# Nanobody substitutions against a Bacteroidales thioredoxin

Target, thioredoxin from Bacteroidales: MPVIHLSEKEFSEKVVNIETISSQWKYKGDKPALIDFFATWCGPCKALSPILEELAEEYKDRIYIYKIDVDKEEKLSEIFGIRTVPTLLFSPLKGDPYMTSGVIPKHELKKKIEEILLK

Starting nanobody, numbered sequentially rather than by an antibody scheme: ELQLVESGGGLVQAGGSLTVSCAASGRTLSDYVMGWSRQAPGKERELVAGIVTELLALYADSVKGRFTISRDNAKNTLYLQMNSLKPEDTAMYYCAAPDLDTWSFSDLDRYDYWGQGTQVTVSG

Predicted starting complex, target first:
């Protein structure tokens, strides 16, 4: 399963409806999602990108991995208060999302996937 | 150092409304996730509302549709408007903030700063 870039419209279709997001987090996907908010000018984001591609293959059929360009998707950046990149959003099938910013090592990222998305 | 002081609690009749406030000092709230939790007698503390941005707030199922979290950035103050109050809403209400840019709505371990609380008592 490749890493998929999301527009605002695709985010509303695949993750949560942004028009009703303020009332509850109602994840729409059939598998948990990892979402990377990135910018093309961001060095750490470029370093993370190949790690996400590896994880997309390793966890194929178990999770979705999405990317959102914060410069192209300004409304999403505003909703989630993205102040630094990269920022990772974890959306389990049920329950609350988890969000963290900054670079984390691959082994720690895998641990968070297992604990938050696949528990 | 961020300090949080809650106020506005009190005794209210079932079906009534009450707003509690959380004044912050030492840090500007506008850029940070904030939350309200509560602890009823004999129960574990639970998160009831969180605000990520003015466009994204999350609520526990038990208060959804009745409670509204908001903040006034000019006053550096977080609010919880509580409507249609029930006796089971009786609790000490605490506001909270993380130290880092990480958050989870329901994970109390992600919140590093807590106020002293304000008591809300709902009589039937």
């Amino acid at each position: 399963m490749p890493v998929i870039h999301l527009s605002e419209k695709e985010f509303s279709e695949k993750v949560v409806n942004i028009e009703t997001i303020s009332s509850q987090w109602k994840y729409k996907g059939d598998k948990p999602a990892l979402i990377d908010f990135f910018a093309t000018w961001c060095g750490p984001c470029k370093a993370l990108s190949p790690i996400l591609e590896e994880l997309a293959e390793e966890y194929k059929d178990r999770i979705y991995i999405y990317k959102i360009d914060v410069d192209k998707e300004e409304k999403l950046s505003e909703i989630f208060g993205i102040r630094t990149v990269p920022t990772l959003l974890f959306s389990p099938l049920k329950g609350d999302p988890y969000m963290t910013s900054g670079v984390i090592p691959k082994h720690e990222l895998k641990k968070k996937i297992e604990e938050i998305l696949l528990k | 150092e961020l300090q949080l002081v809650e106020s506005g609690g009190g005794l209210v009749q079932a079906g009534g409304s009450l707003t509690v406030s959380c004044a912050a000092s030492g840090r500007t709230l506008s850029d940070y996730v904030m939350g309200w939790s509560r602890q009823a007698p004999g129960k574990e503390r639970e998160l009831v509302a969180g605000i990520v941005t003015e466009l994204l707030a999350l609520y526990a199922d038990s208060v959804k549709g009745r409670f509204t979290i908001s903040r006034d950035n000019a006053k550096n103050t977080l609010y919880l408007q509580m409507n249609s109050l029930k006796p089971e809403d009786t609790a000490m209400y605490y506001c909270a903030a993380p130290d880092l840019d990480t958050w989870s709505f329901s994970d109390l371990d992600r919140y590093d700063y807590w106020g002293q609380g304000t008591q809300v008592t709902v009589s039937g």

All structures and effects on binding came from computational prediction, and none was measured.

## Mutant 1: alanine 57 to serine, serine 104 to threonine

Changing alanine 57 to serine in CDR2 and serine 104 to threonine in CDR3 was predicted to be harmless, with no clear benefit. Like the alanine, Ser57 only grazed target Ile21, Ser22 and Ser23. Thr104, larger by a methyl group, settled against target Tyr98, while binder Thr102 lost contact with target Thr100. The starting design remained the template, the best design so far.

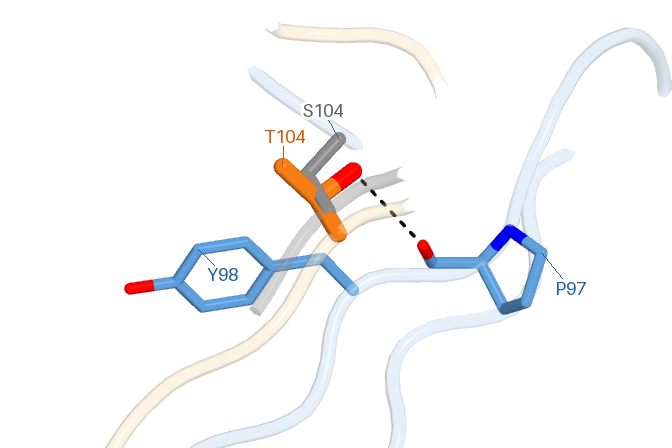
Serine 104 to threonine near target Pro97 and Tyr98, with the old side chain gray, the new one orange and target residues blue. Each close-up shows one of several predicted models, with close polar atoms joined by dashes; the text counts only contacts that most of the models share.

## Mutant 2: aspartate 31 to glutamine, tryptophan 103 to arginine

The calculation disfavored aspartate 31 to glutamine in CDR1 combined with tryptophan 103 to arginine in CDR3. Position 31 lost its backbone hydrogen bond to target Arg83. Trp103 had rested against target Pro97 and Met99 and paired with the Met99 backbone. Arg103 kept only the Met99 packing and bonded to the backbone of target Gly81, bringing a possibly repulsive positive charge near Arg83. Neither substitution was kept.

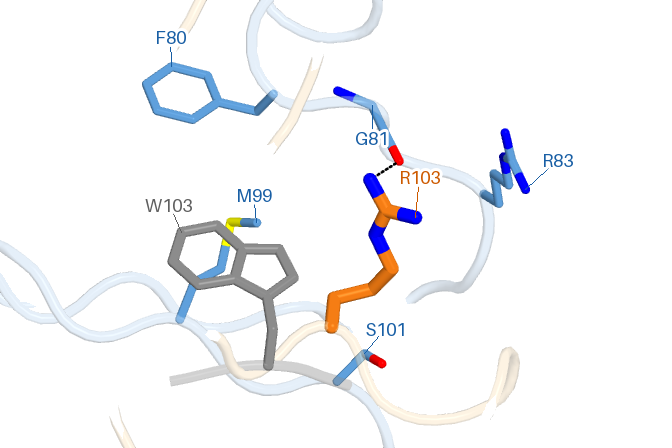
Tryptophan 103 to arginine near target Gly81, Arg83 and Met99, with the old binder overlaid on the new pose.

## Mutant 3: leucine 55 to methionine, tryptophan 103 to methionine

Together, leucine 55 to methionine in CDR2 and tryptophan 103 to methionine were predicted to impair binding. Met55 preserved the leucine's contacts with target Glu78 and Ile79. Met103 held the backbone hydrogen bond with target Met99 but lost the packing against Pro97 and Met99, suggesting that a flexible chain replaced the broad indole ring poorly. The template was unchanged.

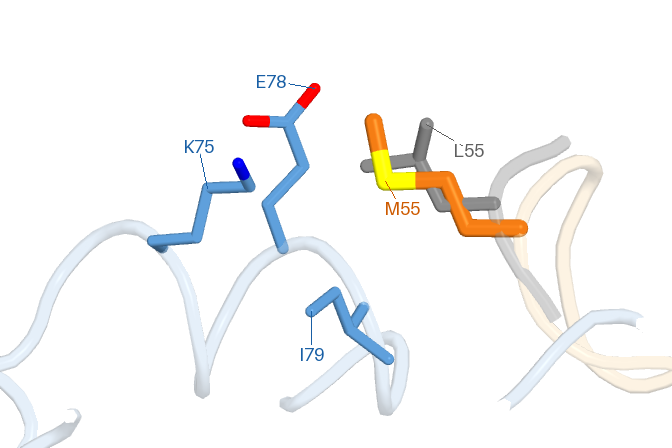
Leucine 55 to methionine beside target Lys75, Glu78 and Ile79.

## Mutant 4: leucine 56 to tyrosine, phenylalanine 105 to isoleucine

Leucine 56 to tyrosine in CDR2, with phenylalanine 105 to isoleucine in CDR3, was strongly favored by the calculation. Leu56 had touched target Ile21, Ile79 and Phe80, and the tyrosine traded Ile79 for Trp25. The backbones of binder Leu55 and Ala57 gained hydrogen bonds to target Ser22, and binder Val52 met Phe80. Position 105 stayed against target Asp96. A ring at 56 plausibly suited this partly aromatic patch, although neither substitution was tested alone. This mutant became the template.

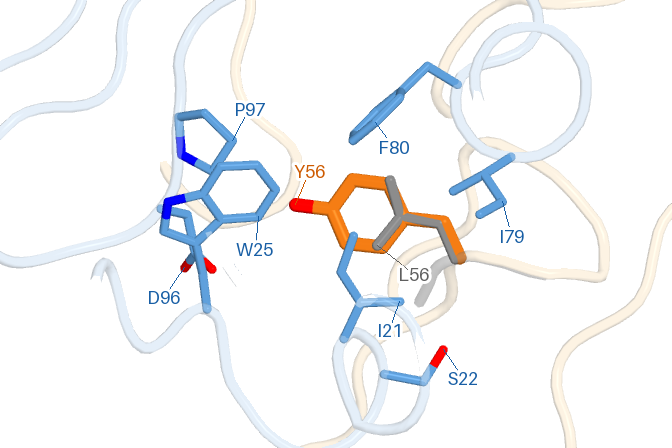
Leucine 56 to tyrosine among target Ile21, Trp25, Ile79 and Phe80.

## Mutant 5: tyrosine 56 to phenylalanine, arginine 110 to serine

Pairing tyrosine 56 to phenylalanine with arginine 110 to serine in CDR3 was predicted to destabilize the complex severely. Phe56 kept the tyrosine's partners and added target Ile79, but Ser110 lost the arginine's contact with target Tyr98. The CDR2 hydrogen bonds to target Ser22 also disappeared, as did a salt bridge from binder Asp101 to target Lys112. These losses could not be assigned to either substitution, and the mutant was set aside.

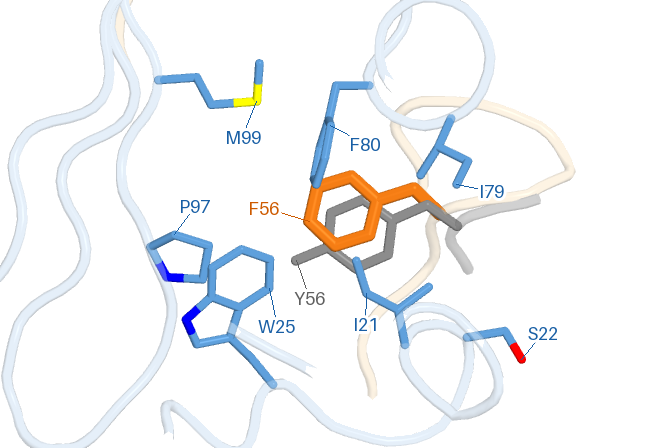
Tyrosine 56 to phenylalanine among target Ile21, Ser22, Trp25, Ile79 and Phe80.

## Mutant 6: threonine 53 to serine, arginine 110 to threonine

Predicted binding was essentially unchanged by threonine 53 to serine in CDR2 and arginine 110 to threonine. Ser53 still touched target Ile79 and bonded to its backbone, adding a bond to that of Glu78. Thr110 only brushed target Tyr98 and the salt bridge to target Lys112 was lost again, while binder Thr102 gained a hydrogen bond to target Thr100. Gains and losses may have balanced, and the template was retained.

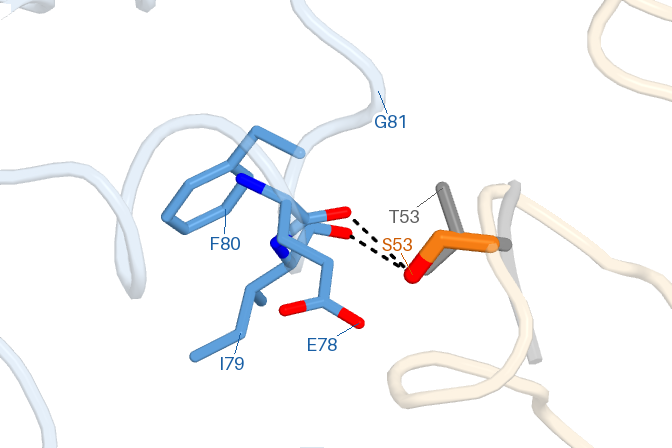
Threonine 53 to serine beside target Glu78, Ile79, Phe80 and Gly81.

## Mutant 7: isoleucine 105 to phenylalanine, serine 106 to glutamate

In CDR3, isoleucine 105 to phenylalanine and serine 106 to glutamate were together predicted to be very harmful. Both template residues had lain against target Asp96, with Ser106 hydrogen bonded to it. The mutant could not be placed reliably, so its contacts were unknown. Because Phe105 had been accommodated in the starting design, repulsion between Glu106 and Asp96 was a plausible but unproven cause. Both substitutions were dropped.

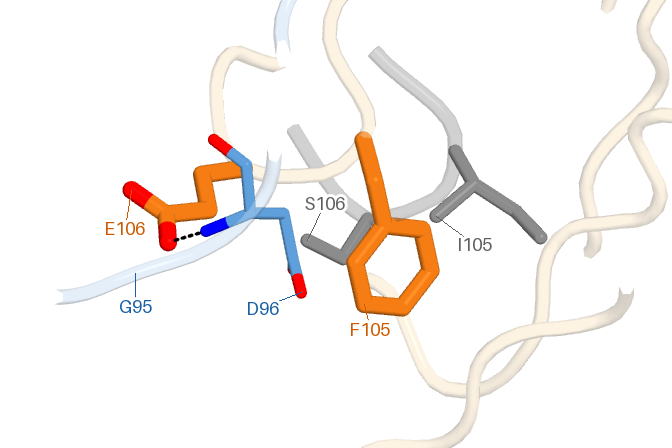
Isoleucine 105 to phenylalanine and serine 106 to glutamate, shown with target Gly95 and Asp96.

## Mutant 8: tyrosine 56 to phenylalanine, proline 98 to glutamine

Tyrosine 56 to phenylalanine, this time with proline 98 to glutamine in CDR3, was predicted to improve binding. Phe56 again added target Ile79. CDR2 lost its bonds to target Ser22, but binder Ala57 paired backbones with target Ser23, and binder Leu58 reached target Gln24 and Trp25. Binder position 98 made no lasting contact before or after, so any effect was presumably indirect, perhaps through loop shape. This mutant became the template, and its result suggested that Phe56 alone did not explain mutant 5.

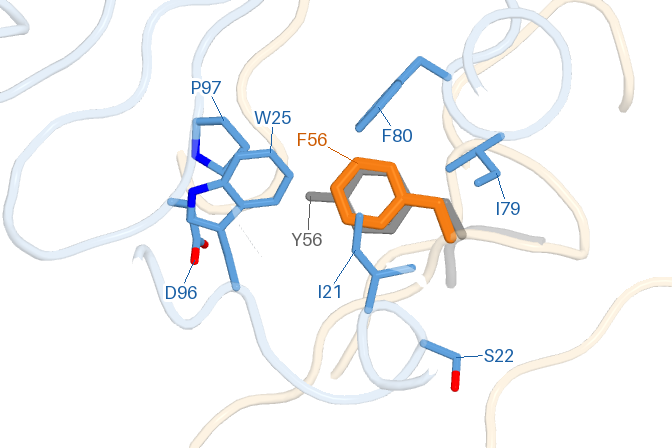
Tyrosine 56 to phenylalanine with target Ile21, Trp25, Ile79, Phe80 and Pro97.

## Mutant 9: threonine 53 to tryptophan, phenylalanine 56 to tryptophan

The calculation strongly disfavored threonine 53 to tryptophan with phenylalanine 56 to tryptophan. Trp53 lost the threonine's bond to the target Ile79 backbone, bonded to that of Phe80 and occupied much of Phe56's former patch. Trp56 shifted toward target Gln24, Asp96 and Pro97. Binder Leu55 left target Glu78 and Ile79, and binder Ser30 lost its bond to target Arg83. The bulky rings found many contacts but apparently displaced their neighbors, and they were not kept.

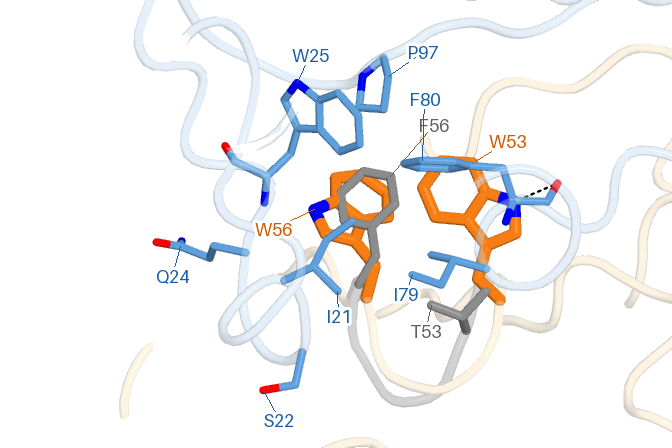
Threonine 53 to tryptophan and phenylalanine 56 to tryptophan near target Trp25, Ile79 and Phe80, with the old binder overlaid on the new pose.

## Mutant 10: leucine 55 to glutamine, tryptophan 103 to methionine

Leucine 55 to glutamine plus tryptophan 103 to methionine was expected to hurt. Gln55 kept target Ile79 and paired backbones with target Ser22, but lost Glu78. Met103 retained target Met99 while losing Pro97, and binder Thr102 came away from target Thr100. The resemblance to mutant 3 pointed toward the missing indole, without isolating it. The template stayed the same.

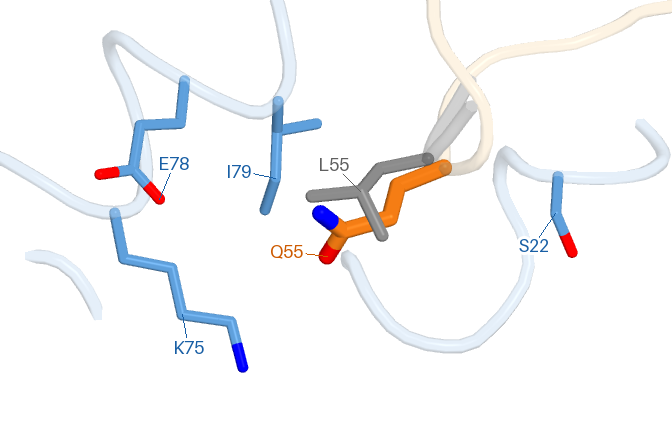
Leucine 55 to glutamine near target Ser22, Lys75, Glu78 and Ile79.

## Mutant 11: valine 52 to asparagine, leucine 55 to glycine

Changing valine 52 to asparagine and leucine 55 to glycine, both in CDR2, was predicted to impair binding greatly. Val52 had lightly touched target Phe80, and Leu55 had covered Glu78 and Ile79 on the same target helix. No dependable pose emerged to explain the result, though lost hydrophobic surface and a loop loosened by glycine were both possible causes. The mutant was discarded.

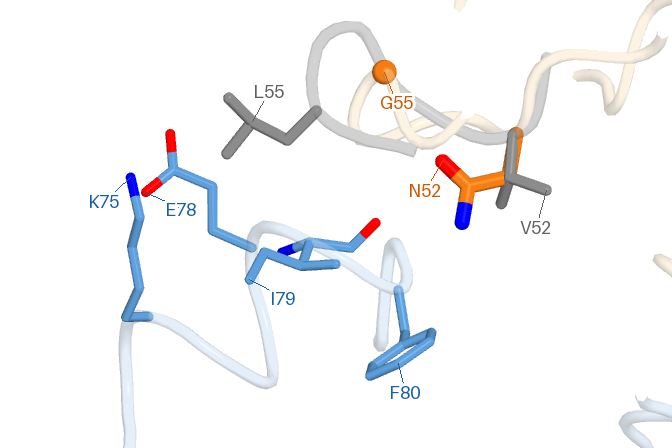
Valine 52 to asparagine and leucine 55 to glycine, overlaid on the earlier design's pose beside target Glu78, Ile79 and Phe80.

## Mutant 12: serine 104 to tryptophan, serine 106 to asparagine

The combination of serine 104 to tryptophan and serine 106 to asparagine was predicted to be neutral. Where Ser104 had skimmed target Pro97 and Tyr98, Trp104 lay against Tyr98 and Ile116 and bonded to the backbone of target Asp96. Asn106 preserved hydrogen bonding to Asp96 and added packing. The contacts did not explain why this fuller interface brought no gain, and the template was not replaced.

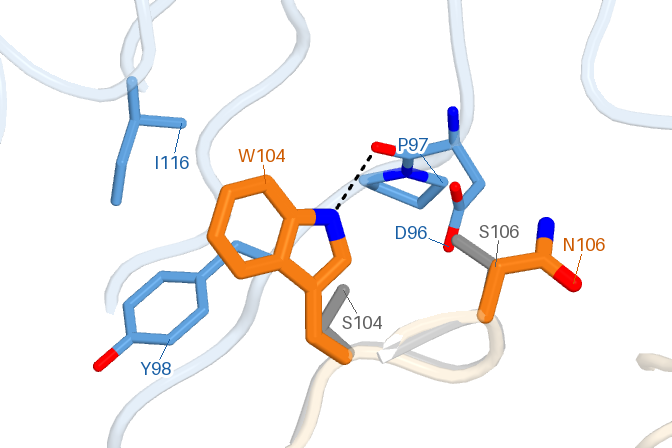
Serine 104 to tryptophan and serine 106 to asparagine with target Asp96, Pro97, Tyr98 and Ile116.

## Mutant 13: serine 104 to arginine, leucine 108 to glutamate

Serine 104 to arginine, with leucine 108 to glutamate in the same loop, was predicted to stabilize the complex. Unlike the short serine, Arg104 lay along target Tyr98, formed a salt bridge with target Asp96 and bonded to its backbone. The backbones of binder Ile105 and Ser106 also gained bonds to Asp96, although binder Trp103 lost target Pro97. Position 108 had no persistent contact in either form, making charge pairing at 104 the likelier explanation. Both substitutions entered the template.

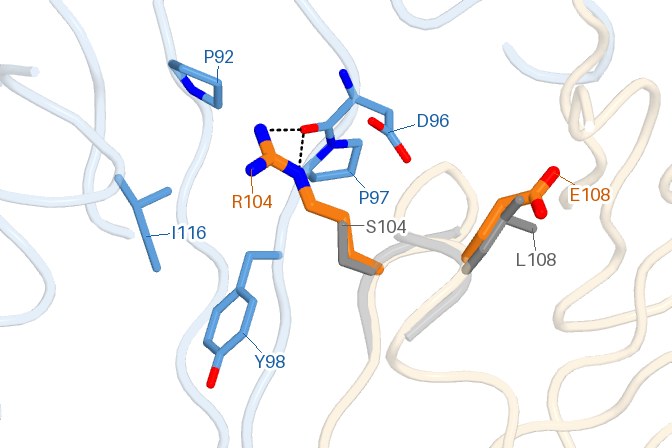
Serine 104 to arginine and leucine 108 to glutamate, shown with target Asp96, Pro97 and Tyr98.

## Mutant 14: leucine 58 to valine, arginine 110 to serine

Combining leucine 58 to valine in CDR2 with arginine 110 to serine was predicted to be harmful. The shorter Val58 kept target Gln24 and Asp96 but lost Trp25, and Ser110 gave up a faint contact with target Tyr98. Binder Phe56 lost target Ile79, and binder Arg104 lost its salt bridge. New CDR2 backbone bonds to target Ile21, Ser22 and Gln24 apparently did not compensate, and the template stood.

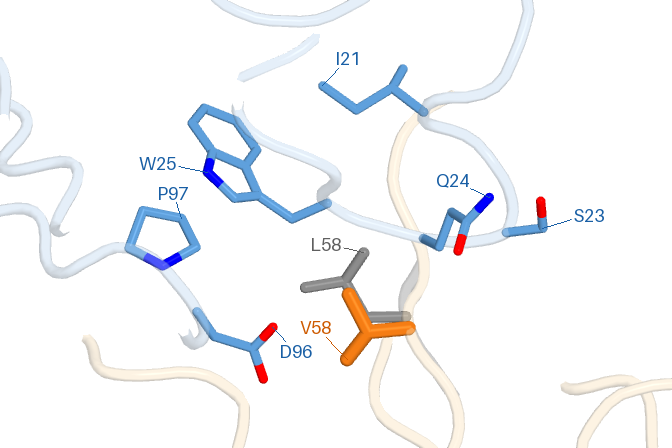
Leucine 58 to valine near target Gln24, Trp25 and Asp96.

## Mutant 15: threonine 53 to asparagine, serine 106 to asparagine

Threonine 53 to asparagine with serine 106 to asparagine was disfavored by the calculation. Asn53 bonded to the backbones of target Glu78 and Ile79 but lost the threonine's packing against Ile79. Asn106 touched target Asp96 and kept its backbone bond to it, but lacked the serine's side-chain bond. Either loss could have mattered, although Asn106 had been tolerated beside Trp104 in mutant 12. Neither substitution was carried forward.

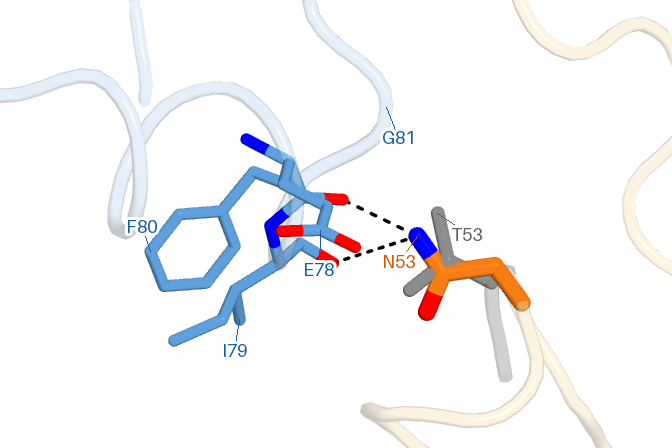
Threonine 53 to asparagine beside target Glu78, Ile79, Phe80 and Gly81.

## The resulting design and the target's preferences

Mutant 13 was the best design overall and was strongly favored over the start by the calculation. It carried leucine 56 to phenylalanine, proline 98 to glutamine, serine 104 to arginine, phenylalanine 105 to isoleucine and leucine 108 to glutamate.

Final sequence: ELQLVESGGGLVQAGGSLTVSCAASGRTLSDYVMGWSRQAPGKERELVAGIVTELFALYADSVKGRFTISRDNAKNTLYLQMNSLKPEDTAMYYCAAQDLDTWRISDEDRYDYWGQGTQVTVSG

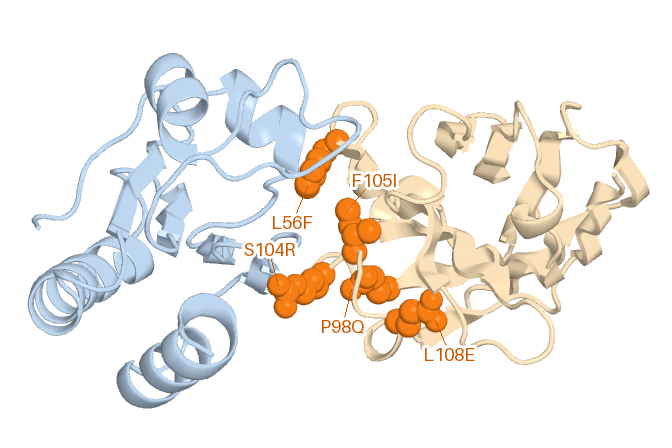
The final complex, with the target pale blue, the binder pale orange and side chains that differ from the start as orange spheres.

Because substitutions came in pairs, preferences at single positions remained inferences. In CDR2, the predictions favored phenylalanine or tyrosine at 56, facing target Ile21, Trp25 and Phe80. They also favored a small hydroxyl residue at 53 for the backbone of target Ile79, with leucines at 55 and 58 to cover the target helix and Trp25, respectively.

In CDR3, they favored tryptophan at 103, paired with the target strand at Met99, and positive charge and hydrogen bond donors around target Asp96, supplied by Arg104 and Ser106. In CDR1, Asp31 offered a complementary charge to target Arg83.

The predictions argued against designs with glutamate at 106 or arginine at 103 near like charges, methionine at 103, serine at 110, tryptophans at both 53 and 56, or less hydrophobic surface in CDR2. Added contacts alone were not enough: the favored designs matched the target's shape and charge while preserving most of the surrounding interface.